# Swapping side chains on a nanobody against a Roadblock/LAMTOR2 protein

The target is a Roadblock/LAMTOR2 domain-containing protein from Mucoromycota.

Target sequence: MSEEIQMYFDKLLLRIDGLKVITVTDRDGVILIKSESKDFSDRVLEPTLSTTFSVVNDQASKLGLKKNKFIISVYENHQVVHFNNATLITTLVADSTANTGMLLNLGDELKDVTDVIVSALSGHQDIS

Starting nanobody, numbered sequentially along the chain: EVQLVESGGGLVQAGGSLRLSCVASGIDVGKSTIAWYRQPPGNERDWVATINKYISVSADSVKGRFTVSRDNAKNTLYLQMNSLEPEDTATYYCWDNKNEIWGQGTLVTVSS

Co-folded model of the target and the binder:
């Protein structure tokens, strides 16, 4: 993955106070991009986090409200936001005190940035 | 109707420079994700660079030599190609991510 993409996510991590980890993965949890603050543990980046989101997203999409765009899970000390962007999942892990609205407002920007990742990987802009 | 028209290709000596243009209609270049690809003779299209509102990324093979830019007032994307090598010989295309539309291409030939 290019240095420009990694630098973008490293800077994004600093834009929101309390944002600790950003990952971009496929639906099986294979990490394409990871940016994390130095004071955060790696356990929440285990593949099961992405697999769990896939199960939850499938169930949420059965409500007859069309495709789910994102899911936020709020825990005692953490917030986790999963954005569903075509074949990729972008996951934000933040402190529970982080501004939820600022995290959610990244959705459109992250879609545009992950579209660049898909184009760089496919070589033909094949987004299926 | 979305349309992309490339221009600026031609014959250039190795070490030379060219600037390609991609004029867009039906979309706003400033709000779009648009890429440059190239197709060397007899080969598949290769990704060259992508730009949108947030990020500009280029392939390692052209890093430091090619620069993508936009002129929003003219709704035009540019590819500045410096230090050209014979391996850069290809038809260059611009591509709009949202609508999945290709331009017609412009041929760049780099001779030694």
């Amino acid at each position: 993955m290019s240095e420009e993409i990694q630098m973008y996510f490293d800077k994004l991590l600093l834009r929101i106070d309390g944002l600790k980890v950003i990952t971009v993965t496929d639906r099986d949890g294979v990490i394409l991009i990871k940016s994390e603050s130095k004071d955060f543990s790696d356990r929440v980046l285990e593949p099961t986090l992405s697999t769990t989101f896939s199960v939850v997203n499938d169930q949420a999409s059965k409500l007859g409200l069309k495709k789910n765009k994102f899911i936020i899970s709020v825990y005692e000390n953490h917030q986790v936001v999963h954005f569903n962007n075509a074949t990729l999942i972008t996951t934000l892990v933040a402190d529970s005190t982080a501004n939820t609205g600022m995290l959610l407002n990244l959705g459109d920007e992250l879609k545009d940035v992950t579209d660049v990742i898909v184009s760089a990987l496919s070589g033909h802009q094949d987004i299926s | 109707e979305v349309q992309l028209v490339e221009s600026g290709g031609g014959l250039v000596q190795a070490g030379g420079s060219l600037r390609l243009s991609c004029v867009a209609s039906g979309i706003d270049v400033g709000k779009s994700t648009i890429a440059w690809y190239r197709q060397p003779p007899g080969n598949e299209r290769d990704w060259v660079a992508t730009i949108n509102k947030y990020i500009s990324v280029s392939a390692d093979s052209v890093k430091g030599r090619f620069t993508v830019s936009r002129d929003n007032a003219k709704n035009t994307l540019y590819l500045q190609m410096n230090s050209l090598e014979p391996e850069d010989t290809a038809t260059y295309y611009c591509w709009d991510n949202k609508n999945e539309i290709w331009g017609q291409g412009t041929l760049v030939t780099v001779s030694s």

All structures and binding effects here are computed estimates, and confirming them would take experiments.

## Thr50 to Val and Trp95 to Asn

The first mutant changes the nanobody's Thr50 to Val in CDR2 and Trp95 to Asn in CDR3, and the calculation disfavors it. Valine rests against the target's Val116 as threonine does, and neither residue at 95 holds a steady contact. Elsewhere, the binder's Tyr37 and Asn97 lose their hydrogen bonds to the target's Gln125 and Asp115, respectively. This mutant alone cannot say which swap is responsible. The starting design remains the template, the best design so far.

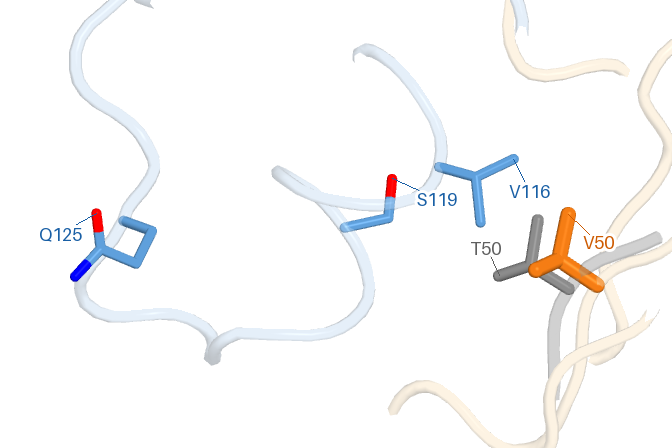
Thr50 to Val near the target's Val116, Ser119 and Gln125, with the old side chain gray, the new one orange and target residues blue. In every panel, a dashed line is a polar contact in that particular model; the discussion ignores those that don't recur across predictions.

## Thr50 to Asn

Changing Thr50 to Asn is computed to be neutral. Asparagine keeps the contact with the target's Val116, so another small polar side chain seems able to do threonine's job. The template is unchanged.

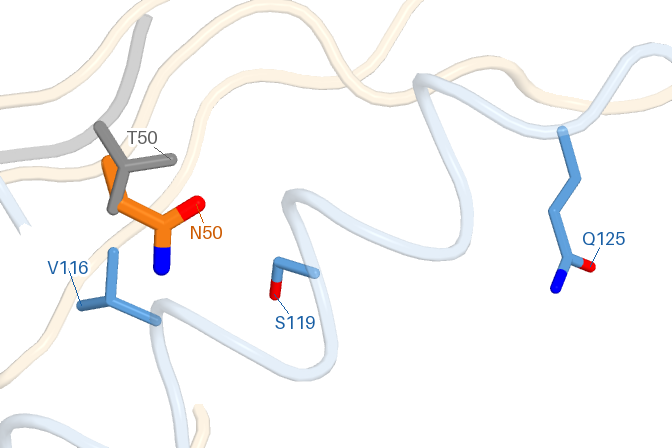
Thr50 to Asn beside the target's Val116 and Ser119.

## Ile55 to Phe and Val57 to Tyr

Swapping Ile55 to Phe and Val57 to Tyr, both in CDR2, is strongly disfavored by the calculation. In the template, both touch the target's Val116, with Ile55 also meeting its Tyr8 and Val57 its Ile5. The mutant has no reliable predicted binding position. Aromatic rings may be too bulky for this hydrophobic patch, though either swap could be at fault.

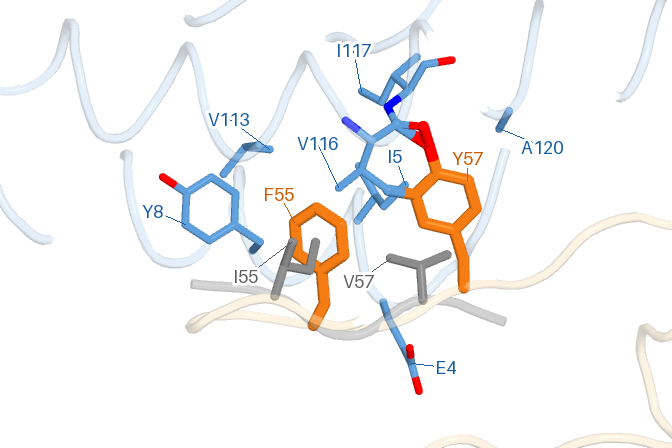
Ile55 to Phe and Val57 to Tyr, with the target's Ile5, Tyr8 and Val116.

## Asn97 to Thr

In CDR3, Asn97 to Thr makes no real difference to the calculation. Asparagine hydrogen-bonds to the target's Asp115, whereas threonine only grazes that residue and Ser119. The binder's Tyr37 also lets go of the target's Gln125. These contacts appear dispensable, and the template keeps Asn97.

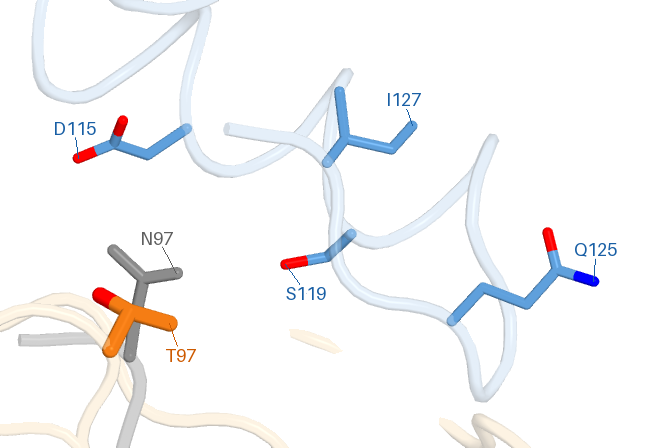
Asn97 to Thr near the target's Asp115 and Ser119.

## Trp95 to Asn

On its own, Trp95 to Asn is computed to be neutral and is not kept. Neither side chain steadily engages the target, and the binder's Tyr37 and Asn97 lose the same contacts as in the first mutant. Those losses therefore do not explain the earlier penalty, which points instead to Thr50 to Val or to the combination.

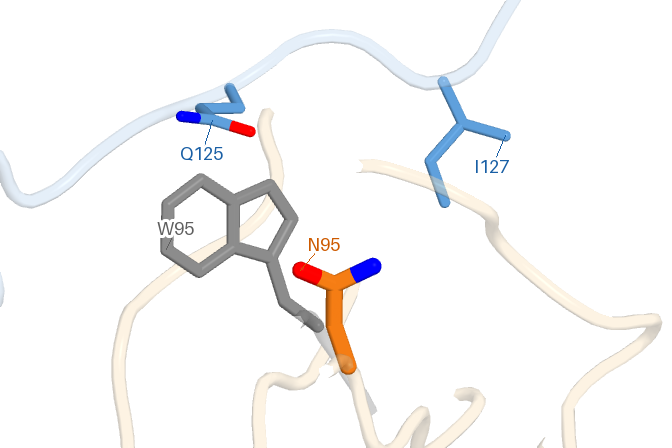
Trp95 to Asn with the target's Gln125 and Ile127.

## Thr50 to Lys and Val57 to Arg

The calculation heavily disfavors pairing Thr50 to Lys with Val57 to Arg. The original residues both lean on the target's Val116, and the mutant yields no dependable docked structure. The target is acidic nearby, but these positions face nonpolar surface, where long, charged side chains are probably costly to bury. Their separate effects are unknown.

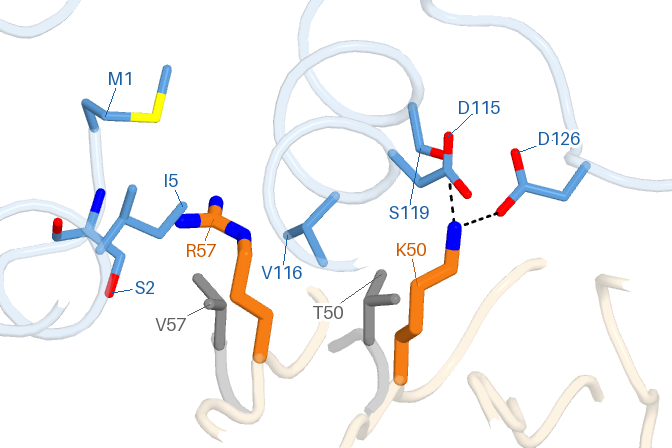
Thr50 to Lys and Val57 to Arg near the target's Ile5, Asp115 and Val116.

## Tyr54 to Gly

Tyr54 to Gly, in CDR2, is computed to be highly unfavorable. The tyrosine lies across the target's Glu109, Asp112 and Val113, and without it the nanobody cannot be placed with confidence. Glycine removes the side chain and makes the backbone more flexible, either of which could unsettle the loop.

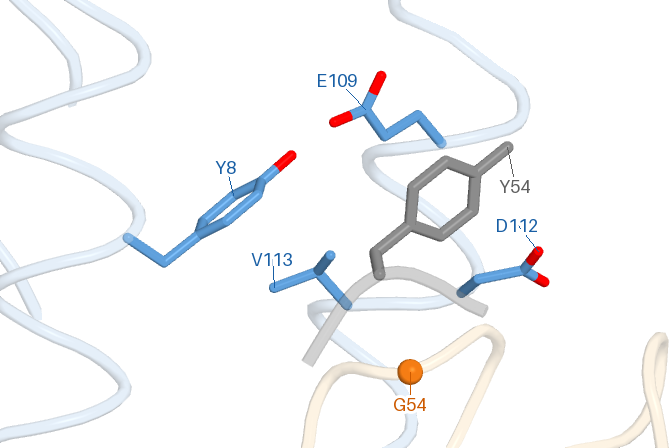
Tyr54 to Gly, laid onto the earlier design's pose, with the target's Glu109, Asp112 and Val113.

## Tyr54 to Arg

At the same position, Tyr54 to Arg is favored by the calculation. Arginine gives up the target's Val113 but still lies along Glu109 and Asp112, and it forms a salt bridge with Asp112. A long, positive side chain plausibly suits this acidic stretch of helix.

Other contacts shift too. The binder's Tyr37 trades the target's Gln125 for hydrogen bonds to the backbone of Ser119, Ala120 and Gly123, while the binder's Ile55 leaves the target's Tyr8. This mutant becomes the template.

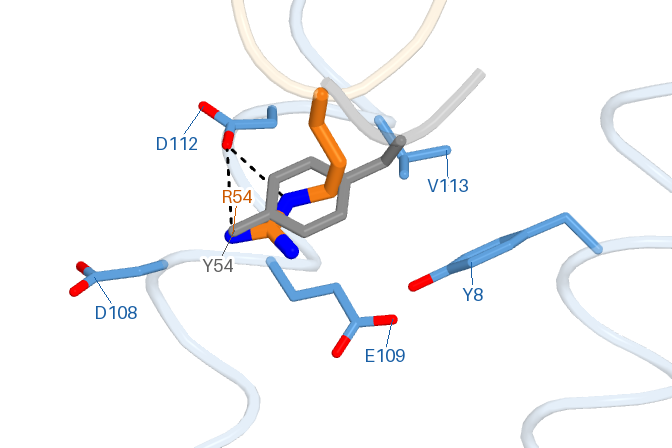
Tyr54 to Arg beside the target's Glu109, Asp112 and Val113.

## Ser58 to His

Ser58 to His, further along CDR2, is computed to be neutral. Serine only brushes the target's Ser2 and Glu4, while histidine makes hydrogen bonds with Glu4, including one involving backbone. The binder's Lys63 gains a salt bridge to the target's Glu3, but its Lys53 loses one to the target's Asp112. The gains and losses may cancel, and the template keeps Ser58.

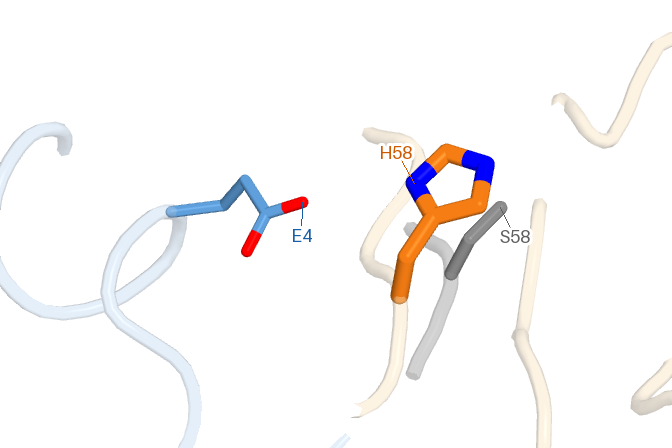
Ser58 to His next to the target's Glu4.

## Val57 to Ala and Ser58 to His

Combining Val57 to Ala with Ser58 to His is computed to be favorable. Alanine keeps valine's contacts with the target's Glu4 and Ile5 but no longer reaches Val116, which the binder's Thr33 in CDR1 now touches. His58 again bonds to the target's Glu4, with the same exchange of lysine salt bridges.

Since histidine alone is neutral, alanine seems to make the difference, perhaps by letting the loop settle more comfortably. Whether it needs histidine's help is untested. Both swaps enter the template.

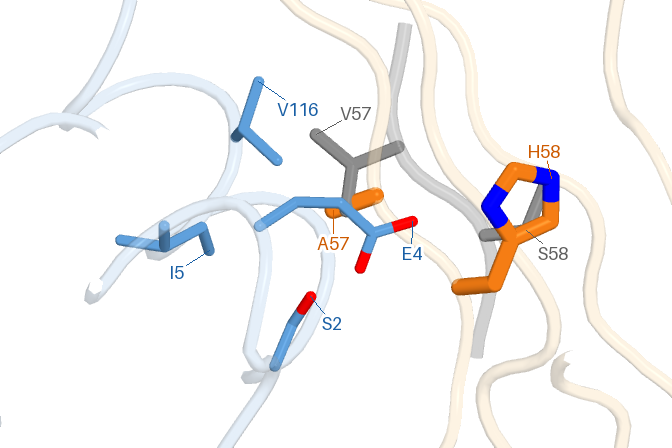
Val57 to Ala and Ser58 to His, with the target's Glu4, Ile5 and Val116.

## Ser56 to Thr and Asn97 to Asp

The calculation is indifferent to Ser56 to Thr in CDR2 together with Asn97 to Asp. Either residue at 56 only skims the target's Glu4. In the current template, Asn97 hydrogen-bonds to the backbone of the target's Asp115 and Ser119. Aspartate bonds to the target's Ser122 instead, as does the binder's Trp95. The polar contacts rearrange without a net benefit, and neither swap is kept.

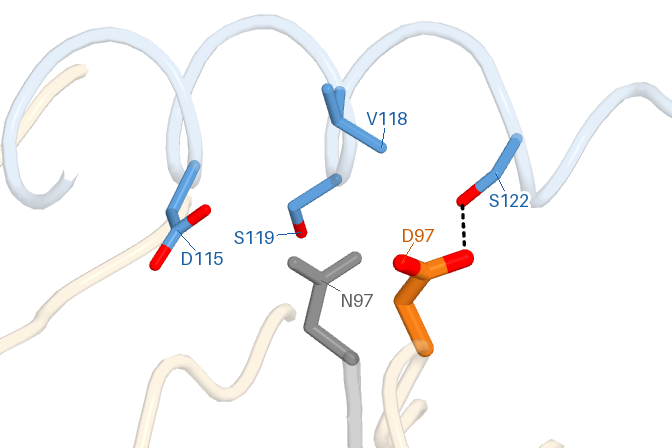
Asn97 to Asp near the target's Asp115, Ser119 and Ser122.

## Ala57 to His

Ala57 to His is strongly disfavored by the calculation. Histidine hydrogen-bonds to the target's Ser2 and touches Ile5 and Val116, but it loses alanine's contact with Glu4. The binder's Thr33 also comes off the target's Val116, and its Tyr37 loses the bonds to the target's Ala120 and Gly123. The ring probably nudges the nanobody out of position, which fits the poor results of the mutants carrying tyrosine or arginine here.

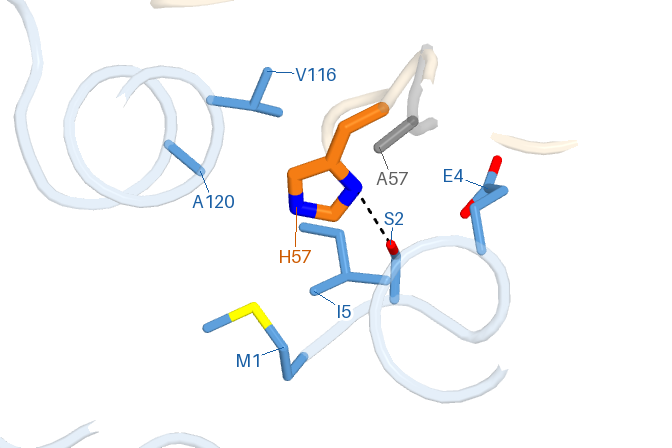
Ala57 to His among the target's Ser2, Glu4, Ile5 and Val116.

## Asn52 to Glu

Swapping Asn52 to Glu in CDR2 is computed to be very unfavorable. Asparagine hydrogen-bonds to the backbone of the target's Asp112. Glutamate touches that residue and Val116, but it has no amide to donate a bond and brings negative charge to an acidic surface. The binder's Thr33 and Tyr37 lose contacts too, and a new salt bridge from its Arg54 to the target's Glu109 does not compensate.

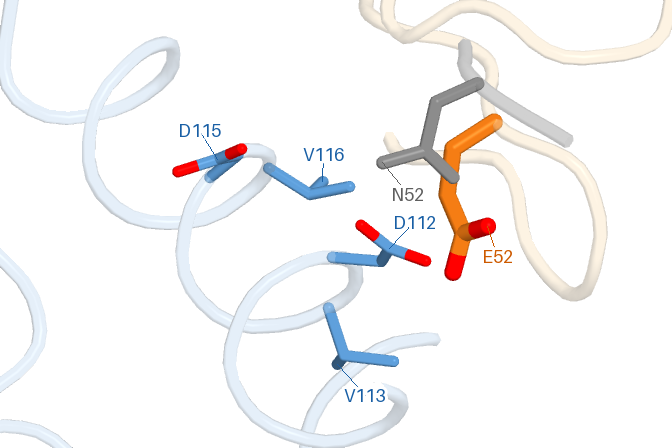
Asn52 to Glu beside the target's Asp112, Asp115 and Val116.

## Asn97 to Leu

Asn97 to Leu comes out of the calculation about level with the template and is not adopted. Leucine replaces hydrogen bonds to the target's backbone with packing against its Asp115 and Val118. Together with the threonine and aspartate mutants, this suggests that position 97 accepts varied chemistry.

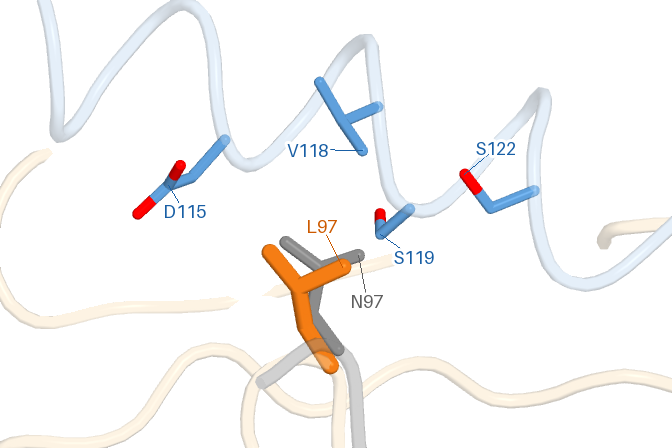
Asn97 to Leu near the target's Asp115, Val118 and Ser119.

## Ile55 to Met

Ile55 to Met is computed to be neutral. Methionine preserves the contacts with the target's Val113 and Val116 and extends to Glu4 and Ile5, while the binder's Thr33 slips off that Val116. A flexible hydrophobic chain appears to fit, but its extra reach brings no predicted gain, so Ile55 stays.

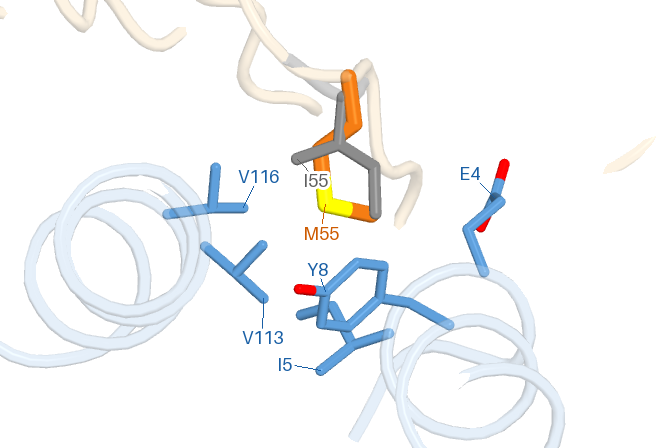
Ile55 to Met with the target's Glu4, Ile5, Val113 and Val116.

## Arg54 to Lys and Ile55 to Arg

The calculation sharply disfavors Arg54 to Lys combined with Ile55 to Arg. Lysine keeps the salt bridge to the target's Asp112 but loses Glu109. The new Arg55 sits against the target's Tyr8, Val113 and Val116, and the binder's His58 loses a hydrogen bond to the target's Glu4. Placing a charge on that hydrophobic patch is a likely cost, although lysine may share the blame.

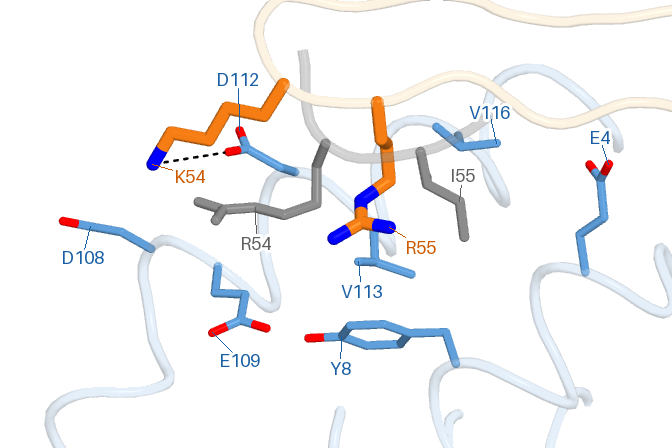
Arg54 to Lys and Ile55 to Arg, with the target's Tyr8, Glu109, Asp112, Val113 and Val116.

## Ser56 to Ala

For Ser56 to Ala, the computed effect is negligible. Both side chains sit at the fringe of the interface, scarcely reaching the target's Glu4, so the hydroxyl seems to contribute little. The template stays as it is.

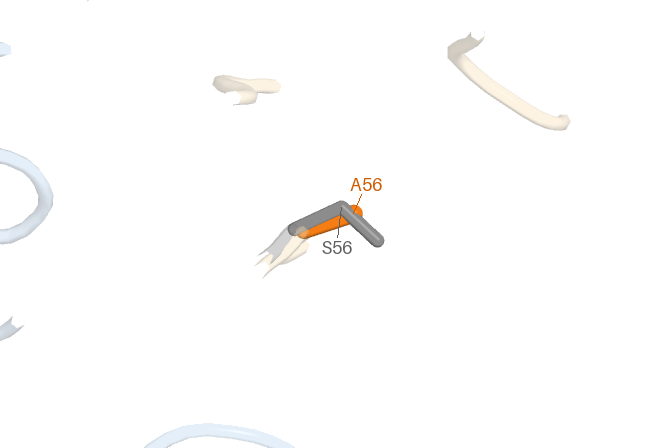
Ser56 to Ala, with no target residue close enough to be drawn.

## Asn52 to Ile

Asn52 to Ile is computed to be strongly unfavorable. Isoleucine touches the target's Asp112 but cannot hydrogen-bond to its backbone. The binder's Tyr37 again loses its bonds to the target's Ala120 and Gly123, and new contacts elsewhere do not make up for it. Since acidic and nonpolar replacements both fare badly, the missing asparagine bond is the likely common cause.

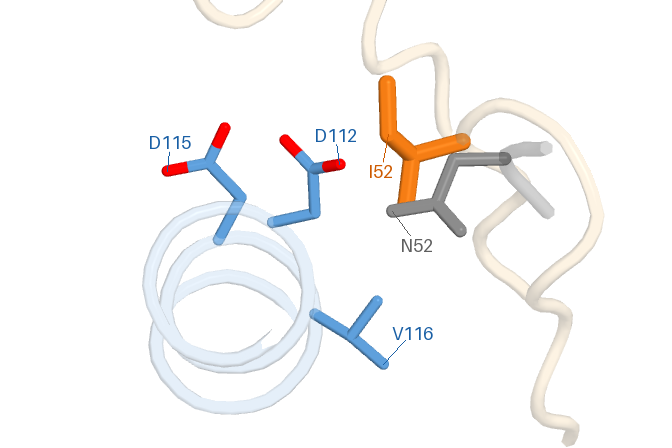
Asn52 to Ile beside the target's Asp112, Asp115 and Val116.

## The resulting design and what the target wants

The best design carries Tyr54 to Arg, Val57 to Ala and Ser58 to His. The calculation favors it by a wide margin over the start, and its interface is predicted with confidence.

Final sequence: EVQLVESGGGLVQAGGSLRLSCVASGIDVGKSTIAWYRQPPGNERDWVATINKRISAHADSVKGRFTVSRDNAKNTLYLQMNSLEPEDTATYYCWDNKNEIWGQGTLVTVSS

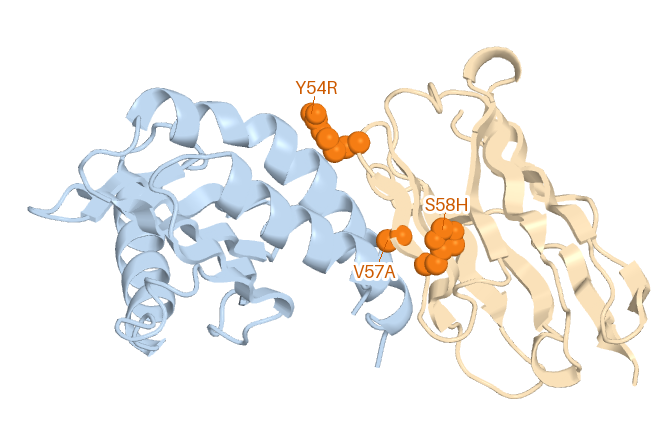
The whole final complex, with the target pale blue, the binder pale orange and the side chains that differ from the start as orange spheres.

CDR2 carries the core of the modelled interface, supported by framework Tyr37 bonding to the target's backbone. The predictions favor asparagine at binder position 52, bonded to the backbone of the target's Asp112, and arginine at 54, paired with that residue's side chain. They favor an aliphatic residue such as isoleucine or methionine at 55, over the target's Val113 and Val116, and a small one at 57, against its Ile5. Alanine there is best supported alongside His58, which bonds to the target's Glu4. Threonine or asparagine suits binder position 50, while 56 and 97 tolerate several side chains.

The predictions argue against replacing the binder's Asn52, stripping position 54 to glycine or crowding position 57. With less certainty, because those swaps come in pairs, they also discourage long, charged side chains at 50 and 55. Positive charge is favored where it can meet an acidic side chain, and the hydrophobic patch beside it is best met with modestly sized, uncharged residues.